# Design review: a nanobody against ribosomal protein bS6

The starting design is a 115-residue nanobody that sits against a strand of its target, small ribosomal subunit protein bS6 from Campylobacterota. All structures and binding effects described here are computed predictions, not experimental findings.

Target sequence: MNHYETLFVVKATLTDEERNSHIAKIKDIVEKNGGEIVATDEMGIRKLAYSVEKQSRGYYVVIYFKGQGELVGELERNIKFNEQIIKFLTLKYSNKKELAHFEKLVSNLTSTVAPTPAPVEKSEEVTASVEA

Starting binder sequence: QVQLQESGGGLVQPGGSLRLSCAASGSSISDYFLGWYRQPPGKQREWVATIDDDGVPYYADSVKGRFAISRDNAKNTVYLQMNDLKPEDTAVYYCNAFDEYVDSWGQGTQVTVSS

Predicted complex (target, then binder):
């Protein structure tokens, strides 16, 4: 059972109904492929912090989930088919240190205290999909 | 580094209104996206509204038509006008300022809509 985070960005111009439908489909794919959604962070409209694409804003959603490796392949295939999703990134949390970070991220989403002050930068240390 | 402080929360009856304020200090908000988020009791934080650096607002489904976000760059302040409040709007409301380098949050203000 692996721990994953998938960020996906939905076009900012969608209606509420359309956006919710696409988010629900993504979550359903995770569950239908034996995954468990642990937390969802609908971050709303955000300016890009680290994208290499020219997209400057979108509706950001992060799902935190557990599942087997083939789940990610099916999830990402379905995201690619969806013309309303303009960007996605999946991170795998594998070793003890990474799993501790995963737990902290999920805990912050379910906490009743104020969110941690943002890091001054989320710099692009993220050679991204390699961070697994 | 921008610091944010929310105010204006309180107890209100269903159907009532409140206006939240978020005063920024340490830096001008002019170039930031500004947002409001809320955390209902025992639930995950959720996005409420964003206003971009051009003043264009965006809203979560659950608040469209009832809430209005605005910014006053001269006063270094962002606002959330909340109308037709419902018990489900009960939460701690957080102000957020975001750009490429900054992702700053306030301490939060409690809004309670009593049924």
């Amino acid at each position: 059972m692996n721990h994953y985070e998938t960020l996906f960005v939905v076009k900012a111009t969608l209606t509420d109904e359309e956006r919710n439908s696409h988010i629900a489909k993504i979550k359903d794919i995770v569950e239908k492929n034996g995954g468990e959604i642990v937390a969802t962070d609908e971050m709303g409209i955000r300016k890009l912090a680290y994208s290499v694409e020219k997209q400057s804003r979108g509706y950001y959603v992060v799902i935190y989930f557990k599942g087997q490796g083939e789940l990610v392949g099916e999830l990402e295939r379905n995201i690619k088919f969806n013309e309303q999703i303009i960007k996605f990134l999946t991170l795998k949390y594998s070793n003890k240190k990474e799993l501790a970070h995963f737990e902290k991220l999920v805990s912050n989403l379910t906490s009743t205290v104020a969110p941690t002050p943002a890091p001054v930068e989320k710099s692009e240390e993220v050679t991204a999909s390699v961070e697994a | 580094q921008v610091q944010l402080q929310e105010s204006g929360g309180g107890l209100v009856q269903p159907g009532g209104s409140l206006r939240l304020s978020c005063a920024a200090s340490g830096s001008s908000i002019s170039d930031y996206f500004l947002g409001w988020y809320r955390q209902p009791p025992g639930k995950q934080r959720e996005w409420v509204a964003t206003i971009d650096d051009d003043g264009v607002p965006y809203y979560a489904d659950s608040v469209k038509g009832r809430f209005a976000i605005s910014r006053d760059n001269a006063k270094n302040t962002v606002y959330l006008q909340m109308n037709d409040l419902k018990p489900e709007d009960t939460a701690v409301y957080y102000c957020n300022a975001f750009d490429e380098y900054v992702d700053s949050w306030g301490q939060g203000t409690q809004v309670t809509v009593s049924s």

Numbering is sequential along each chain and follows no antibody scheme.

The interface centres on target residues M43 to K47. Binder W47 covers target M43, G44, I45 and Y59, while binder T50 and Y58 in CDR2 rest against I45. Target R46 is surrounded by binder F33 from CDR1, framework Y37, and N96, F98 and D103 from CDR3. Binder R45, D52 and K64 form salt bridges with target D41, R57 and D16, respectively. This design is the first lead.

## Trial 1: T50I

Binder T50 touches target I45 and hydrogen-bonds to its backbone. Predicted affinity following T50I turns out lower. The variant cannot be placed reliably, so its contacts are unknown, but the missing hydroxyl is a plausible cause.

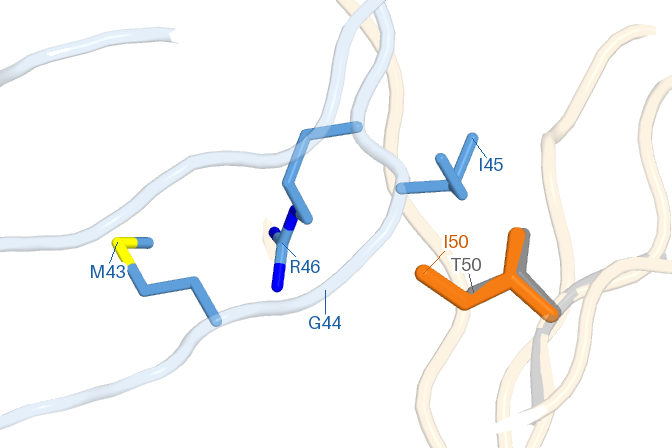
T50I overlaid on the earlier pose near target M43, G44, I45 and R46, with the old side chain gray, the new one orange and target residues blue. Dashes in these pictures mark polar contacts in a single prediction; only those that persist from model to model count as bonds in the text.

## Trial 2: Y101I+D103V

Binder Y101 has no lasting target contact, while D103 forms a salt bridge with target R46. Carrying Y101I+D103V, the binder is expected to attach less firmly. No dependable pose emerges. Valine cannot keep the salt bridge, although the pair does not separate that loss from the effect of Y101I.

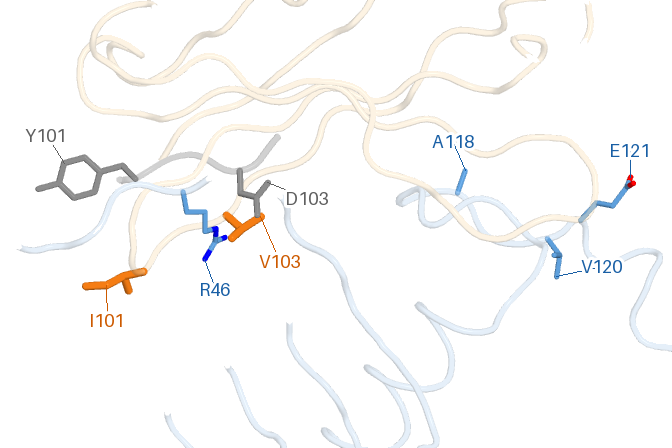
Y101I+D103V with target R46, A118, V120 and E121.

## Trial 3: F98V+Y101F

Binder F98 lies against target R46 and K47, and Y101 makes no consistent contact. With F98V+Y101F, the binder is predicted to bind more tightly, and both edits enter the current lead.

V98 touches only target R46, and F101 still has no regular partner. Binder F33 now reaches target I45 and binder R45 reaches target P115, while binder W47 leaves target M43. A smaller residue at 98 may let its neighbours settle better, but neither edit can be credited alone.

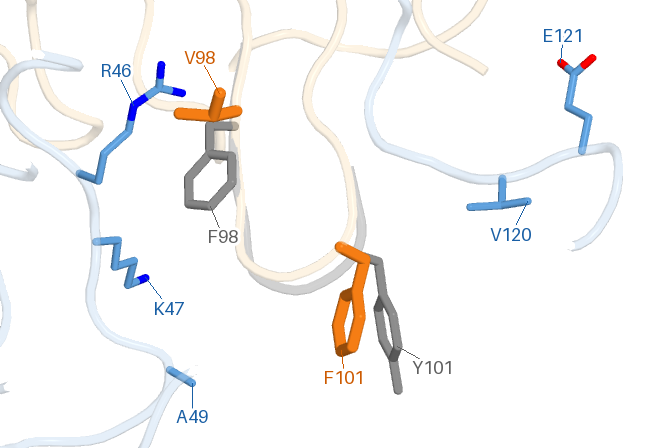
F98V+Y101F with target R46, K47, A49, V120 and E121.

## Trial 4: T50A

In the current lead, binder T50 rests against target I45. Binding is computed for T50A, which hurts it greatly. The bound arrangement is uncertain. Alanine lacks threonine's branches and may leave too little surface against I45.

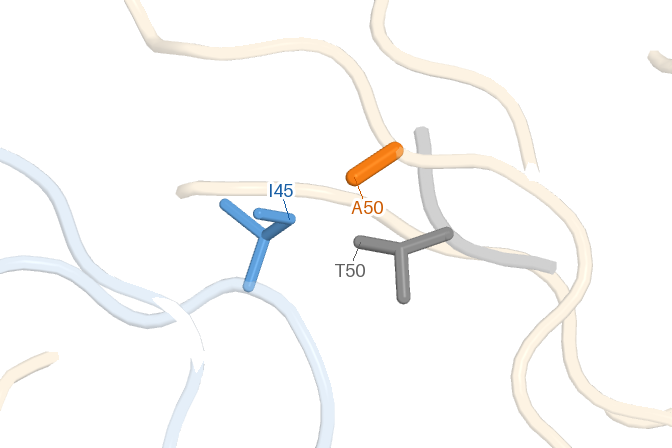
T50A beside target I45.

## Trial 5: T50I+D54F

Binder T50 touches target I45, and binder D54 forms a salt bridge with target R57. The T50I+D54F variant is likely to bind far less avidly than the current lead. Its contacts cannot be established. T50I is already unfavourable in the starting design, and removing the acid near R57 may add to the cost.

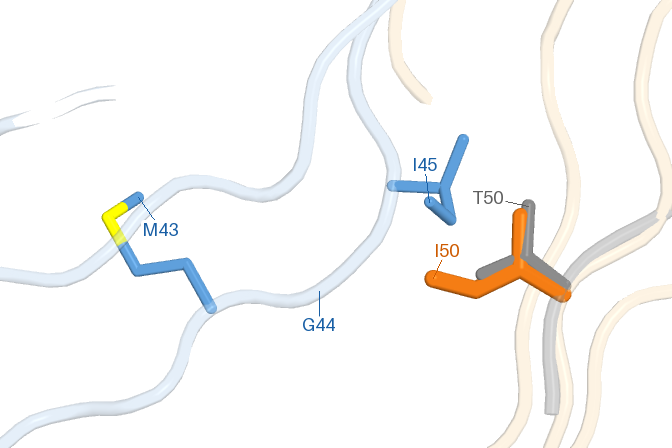
The T50I edit overlaid on the earlier pose, with target M43, G44 and I45.

## Trial 6: F33R

Binder F33 nestles among target I45, R46, K47 and R57. Modelling suggests that, upon F33R, the binder loses much of its affinity. There is no trustworthy pose to inspect, but a positive charge among these basic side chains would probably be repelled.

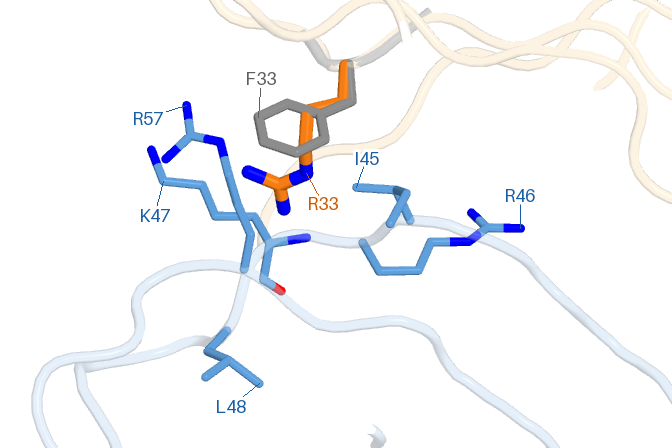
F33R overlaid on the earlier pose, with target I45, R46, K47, L48 and R57.

## Trial 7: T50D+Y58N

Binder T50 and Y58 both lean on target I45. Predicted affinity following T50D+Y58N is lower. The variant's placement is unresolved. Aspartate and asparagine are both poor partners for a hydrophobic isoleucine, so either could be responsible.

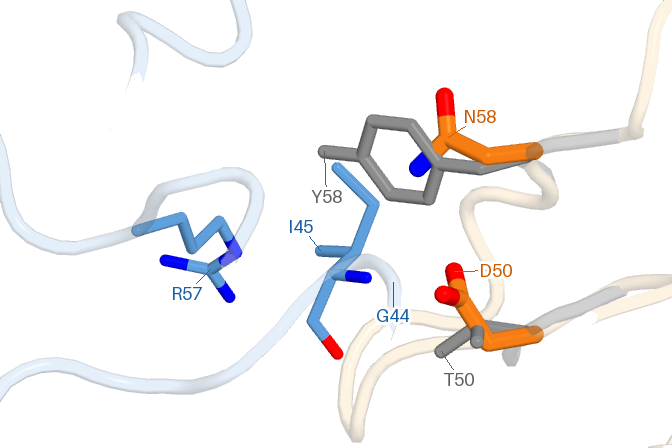
T50D+Y58N overlaid on the earlier pose, with target G44, I45 and R57.

## Trial 8: F33Y+D103S

Binder F33 contacts target I45, R46, K47 and R57, and binder D103 pairs with the charge of R46. Carrying F33Y+D103S, the binder is expected to attach far less firmly. With no reliable pose, both the added ring hydroxyl and the lost negative charge remain possible causes.

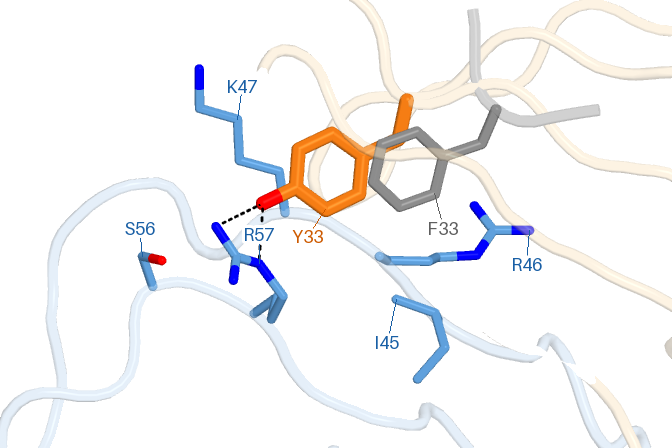
The F33Y edit with target I45, R46, K47, S56 and R57.

## Trial 9: N96H

Binder N96 only grazes target R46 in the current lead. With N96H, the binder is predicted to bind much more loosely. No clear pose results, and so faint a contact does not explain so large a loss. There may be too little room for a ring.

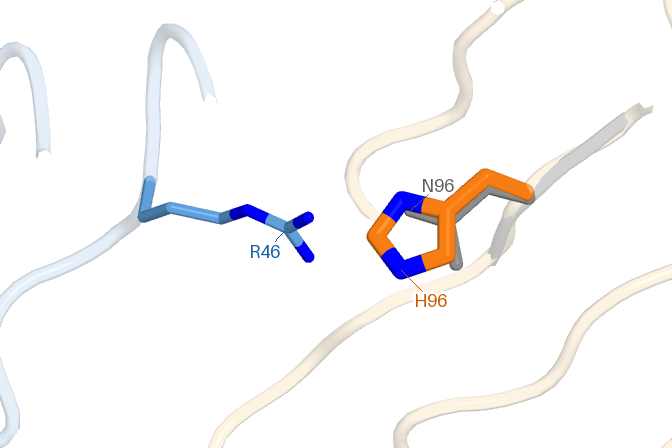
N96H overlaid on the earlier pose beside target R46.

## Trial 10: F33D

The ring of binder F33 meets target I45 and the basic R46, K47 and R57. Binding is computed for F33D, which hurts it. The new contacts are unknown. The loss is milder than with arginine, suggesting that an acid suits these surroundings better but cannot replace the ring's packing.

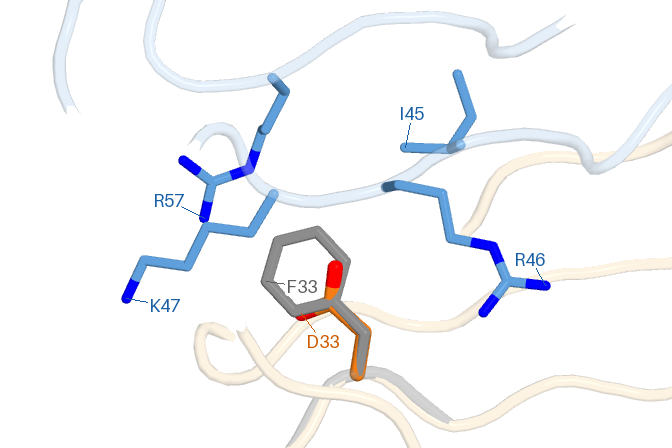
F33D overlaid on the earlier pose, with target I45, R46, K47 and R57.

## Trial 11: V98Q

Binder V98 touches only target R46. The V98Q variant is predicted to bind far more avidly and becomes the current lead, retaining F101.

Q98 lies along target R46 and K47 and hydrogen-bonds to the K47 backbone. Binder W47 regains target M43, binder T50 bonds to the target I45 backbone again, and binder Y58 hydrogen-bonds to target R57. Meanwhile binder F33 leaves I45, and binder D53 and D54 lose their salt bridges to R57. Glutamine probably helps by placing an amide within reach of the backbone, which neither valine nor phenylalanine can do.

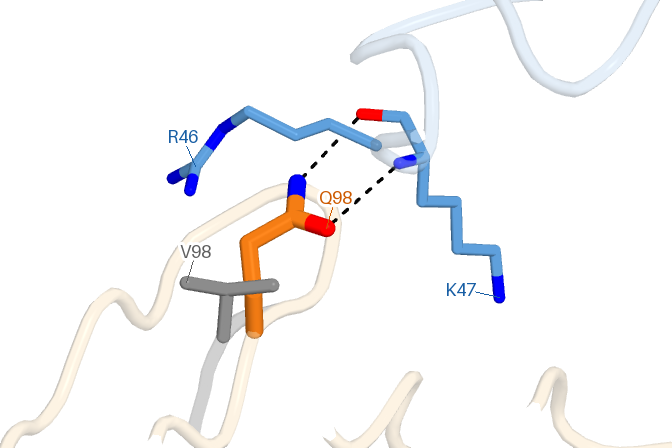
V98Q with target R46 and K47.

## Trial 12: F33L

Binder F33 now sits against target R46, K47 and R57. Modelling suggests that, upon F33L, affinity falls sharply.

L33 touches target I45, R46 and K47 but misses R57. Binder D53 gains a salt bridge to R57, while hydrogen bonds from binder Q39, T50 and Y58 to target T110, I45 and R57, respectively, disappear. A flat ring may fit the long basic side chains better than branched leucine does.

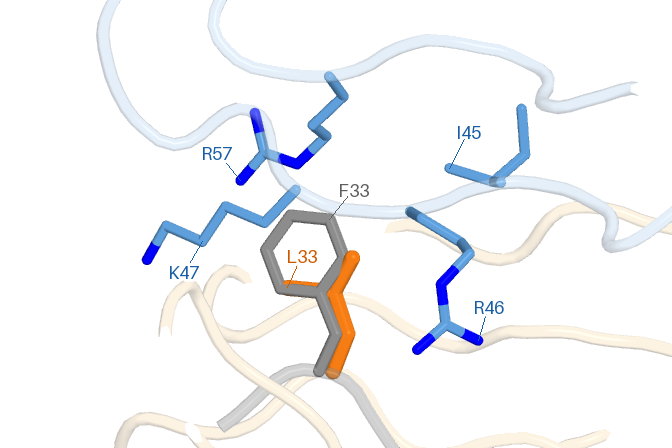
F33L with target I45, R46, K47 and R57.

## Trial 13: F33L+N96D

Binder F33 contacts target R46, K47 and R57, while binder N96 just brushes R46. Predicted affinity following F33L+N96D turns out lower than that of the current lead.

L33 keeps the ring's partners, and D96 has no persistent contact. Binder T50 and Y58 again lose their hydrogen bonds, and binder Q98 gives up packing against target K47 while bonding to the target I45 backbone. The loss is smaller than with F33L alone, so N96D may compensate in part, perhaps through longer-range attraction to target R46.

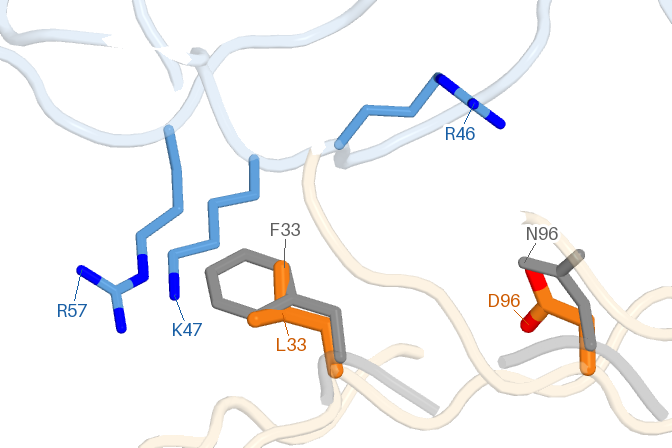
F33L+N96D with target R46, K47 and R57.

## Trial 14: T50I

Binder T50 both touches target I45 and hydrogen-bonds to its backbone. Carrying T50I, the current lead is expected to attach much less firmly.

I50 presses against target G44 and I45 without that bond. Binder W47 loses I45 and binder Y58 loses its bond to target R57, although binder D54 gains a salt bridge there. Together with the alanine result, this suggests that the site depends on both threonine's size and its hydroxyl.

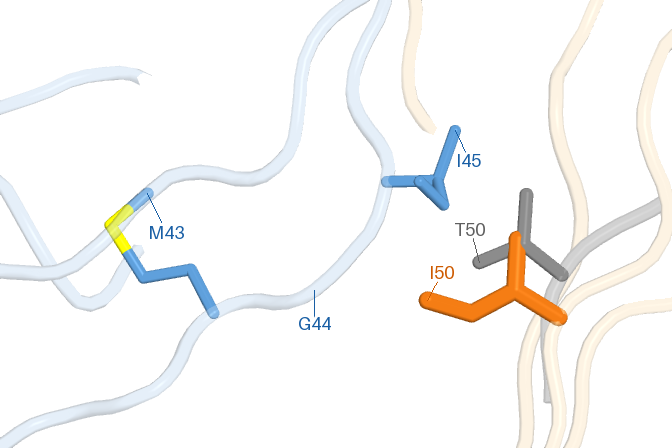
T50I with target M43, G44 and I45.

## Trial 15: Q98F+E100D

Binder Q98 contacts target R46 and K47 and bonds to the K47 backbone. Binder E100 touches target K47 and A49, forming a salt bridge with the lysine. With Q98F+E100D, the binder is predicted to bind far more loosely.

F98 keeps only target R46, and D100 only target A49. The pair thus lets go of K47, which probably outweighs a new hydrogen bond from binder N96 to R46. Each edit's share is unknown.

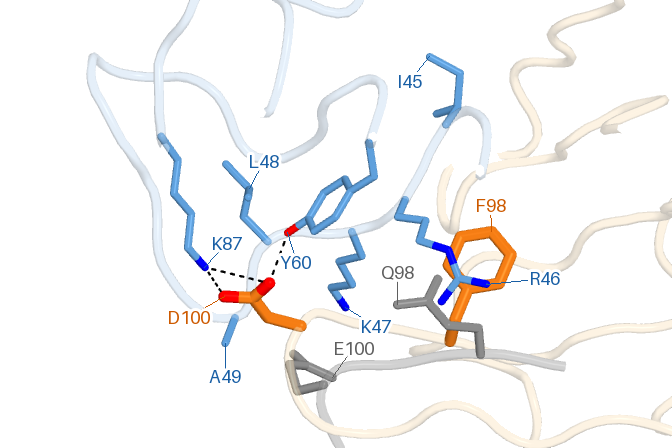
Q98F+E100D with target residues including R46, K47, L48 and A49.

## Trial 16: E100Q

Binder E100 lies against target K47 and A49 and pairs with the lysine's charge. Binding is computed for E100Q, which neither helps nor hurts appreciably, so the current lead keeps E100. Q100 retains both packing contacts without the salt bridge, suggesting that reach matters more than charge here.

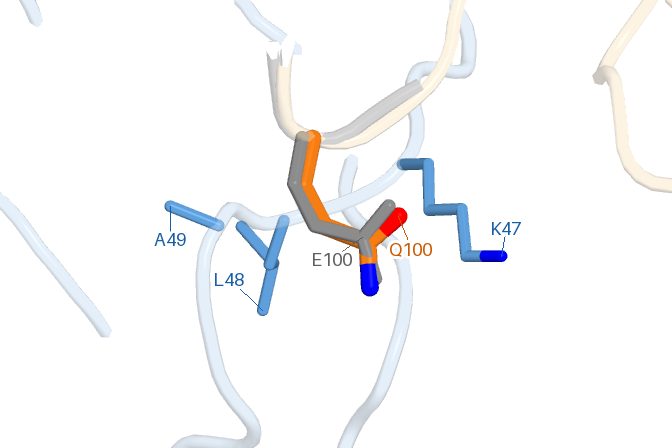
E100Q with target K47, L48 and A49.

## Trial 17: D103S

Binder D103 forms a salt bridge with target R46 and touches target P117. The D103S variant is likely to bind far less avidly than the current lead.

S103 only skims target R46 and E124, and the binder shifts. Binder Q39, R45 and Y94 lose contacts with target T110, P115 and T112, respectively, while binder D61 gains a salt bridge to target R19. The charge pair with R46 probably anchors the pose, consistent with both earlier trials that remove D103.

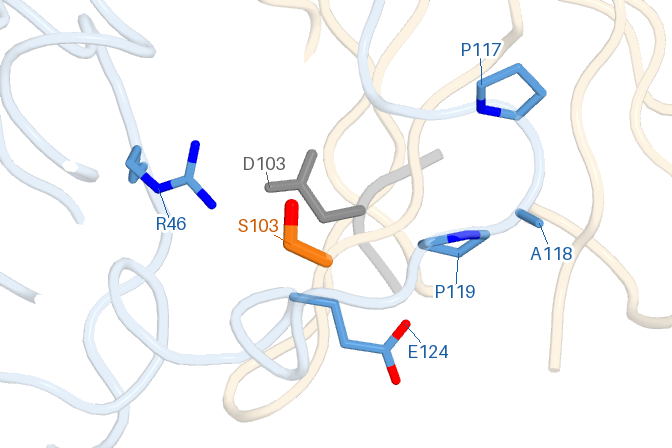
D103S with target R46, P117, A118, P119 and E124.

## Trial 18: F33Y+Y58I

Binder F33 meets target R46, K47 and R57, while binder Y58 touches target I45 and hydrogen-bonds to R57. Modelling suggests that, upon F33Y+Y58I, the binder loses a great deal of affinity.

The pose moves, leaving Y33 with only target K47 and I58 with only target I45. Binder R45 also loses its hold on target L109 and P115. Both edited positions lose target R57, which may contribute, but neither edit is tested alone.

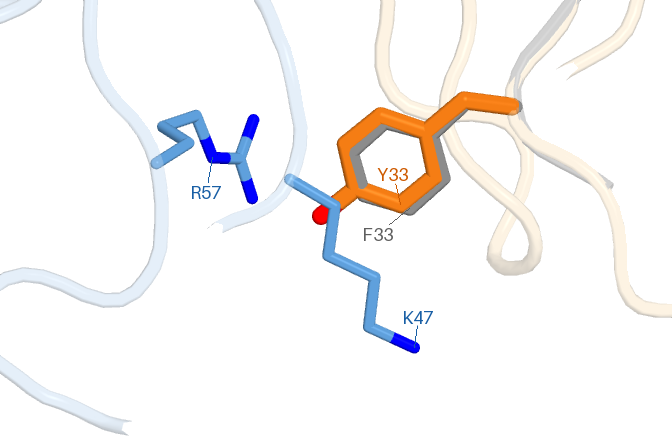
The F33Y edit with target K47 and R57, with the old binder overlaid on the new pose.

## The final design

The best design comes from trial 11 and differs from the start by F98Q+Y101F. It is predicted to bind far better than the starting design, with moderate confidence in the modelled interface.

Final binder sequence: QVQLQESGGGLVQPGGSLRLSCAASGSSISDYFLGWYRQPPGKQREWVATIDDDGVPYYADSVKGRFAISRDNAKNTVYLQMNDLKPEDTAVYYCNAQDEFVDSWGQGTQVTVSS

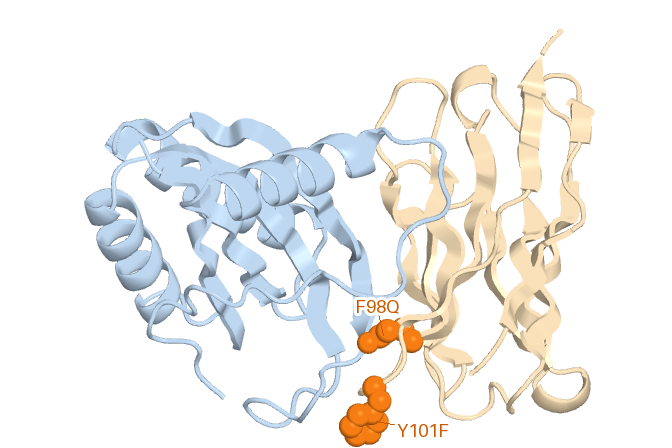
The final complex, with the target pale blue, the binder pale orange and side chains that differ from the start as orange spheres.

## What this target wants from a binder

The predictions favour a binder that covers target I45, packs along the basic R46, K47 and R57, and hydrogen-bonds to the strand's backbone. On the binder, that means phenylalanine at 33 for packing, threonine at 50 beside I45, glutamine at 98 for the K47 backbone, and aspartate at 103 opposite R46. Position 100 accepts glutamate or glutamine. Y58 and F101 are reasonable to keep, though their edits come only in pairs. Framework residues Y37, Q39, R45 and W47 also carry the modelled interface but remain untested.

The predictions discourage charge or leucine at binder position 33, alanine or isoleucine at 50, histidine at 96, and removal of the acid at 103. Tyrosine at 33 fares badly in both pairs that include it. Extra salt bridges do not reliably improve predicted binding, so the better-supported course is to preserve close packing, the backbone hydrogen bonds and the charge pair with target R46.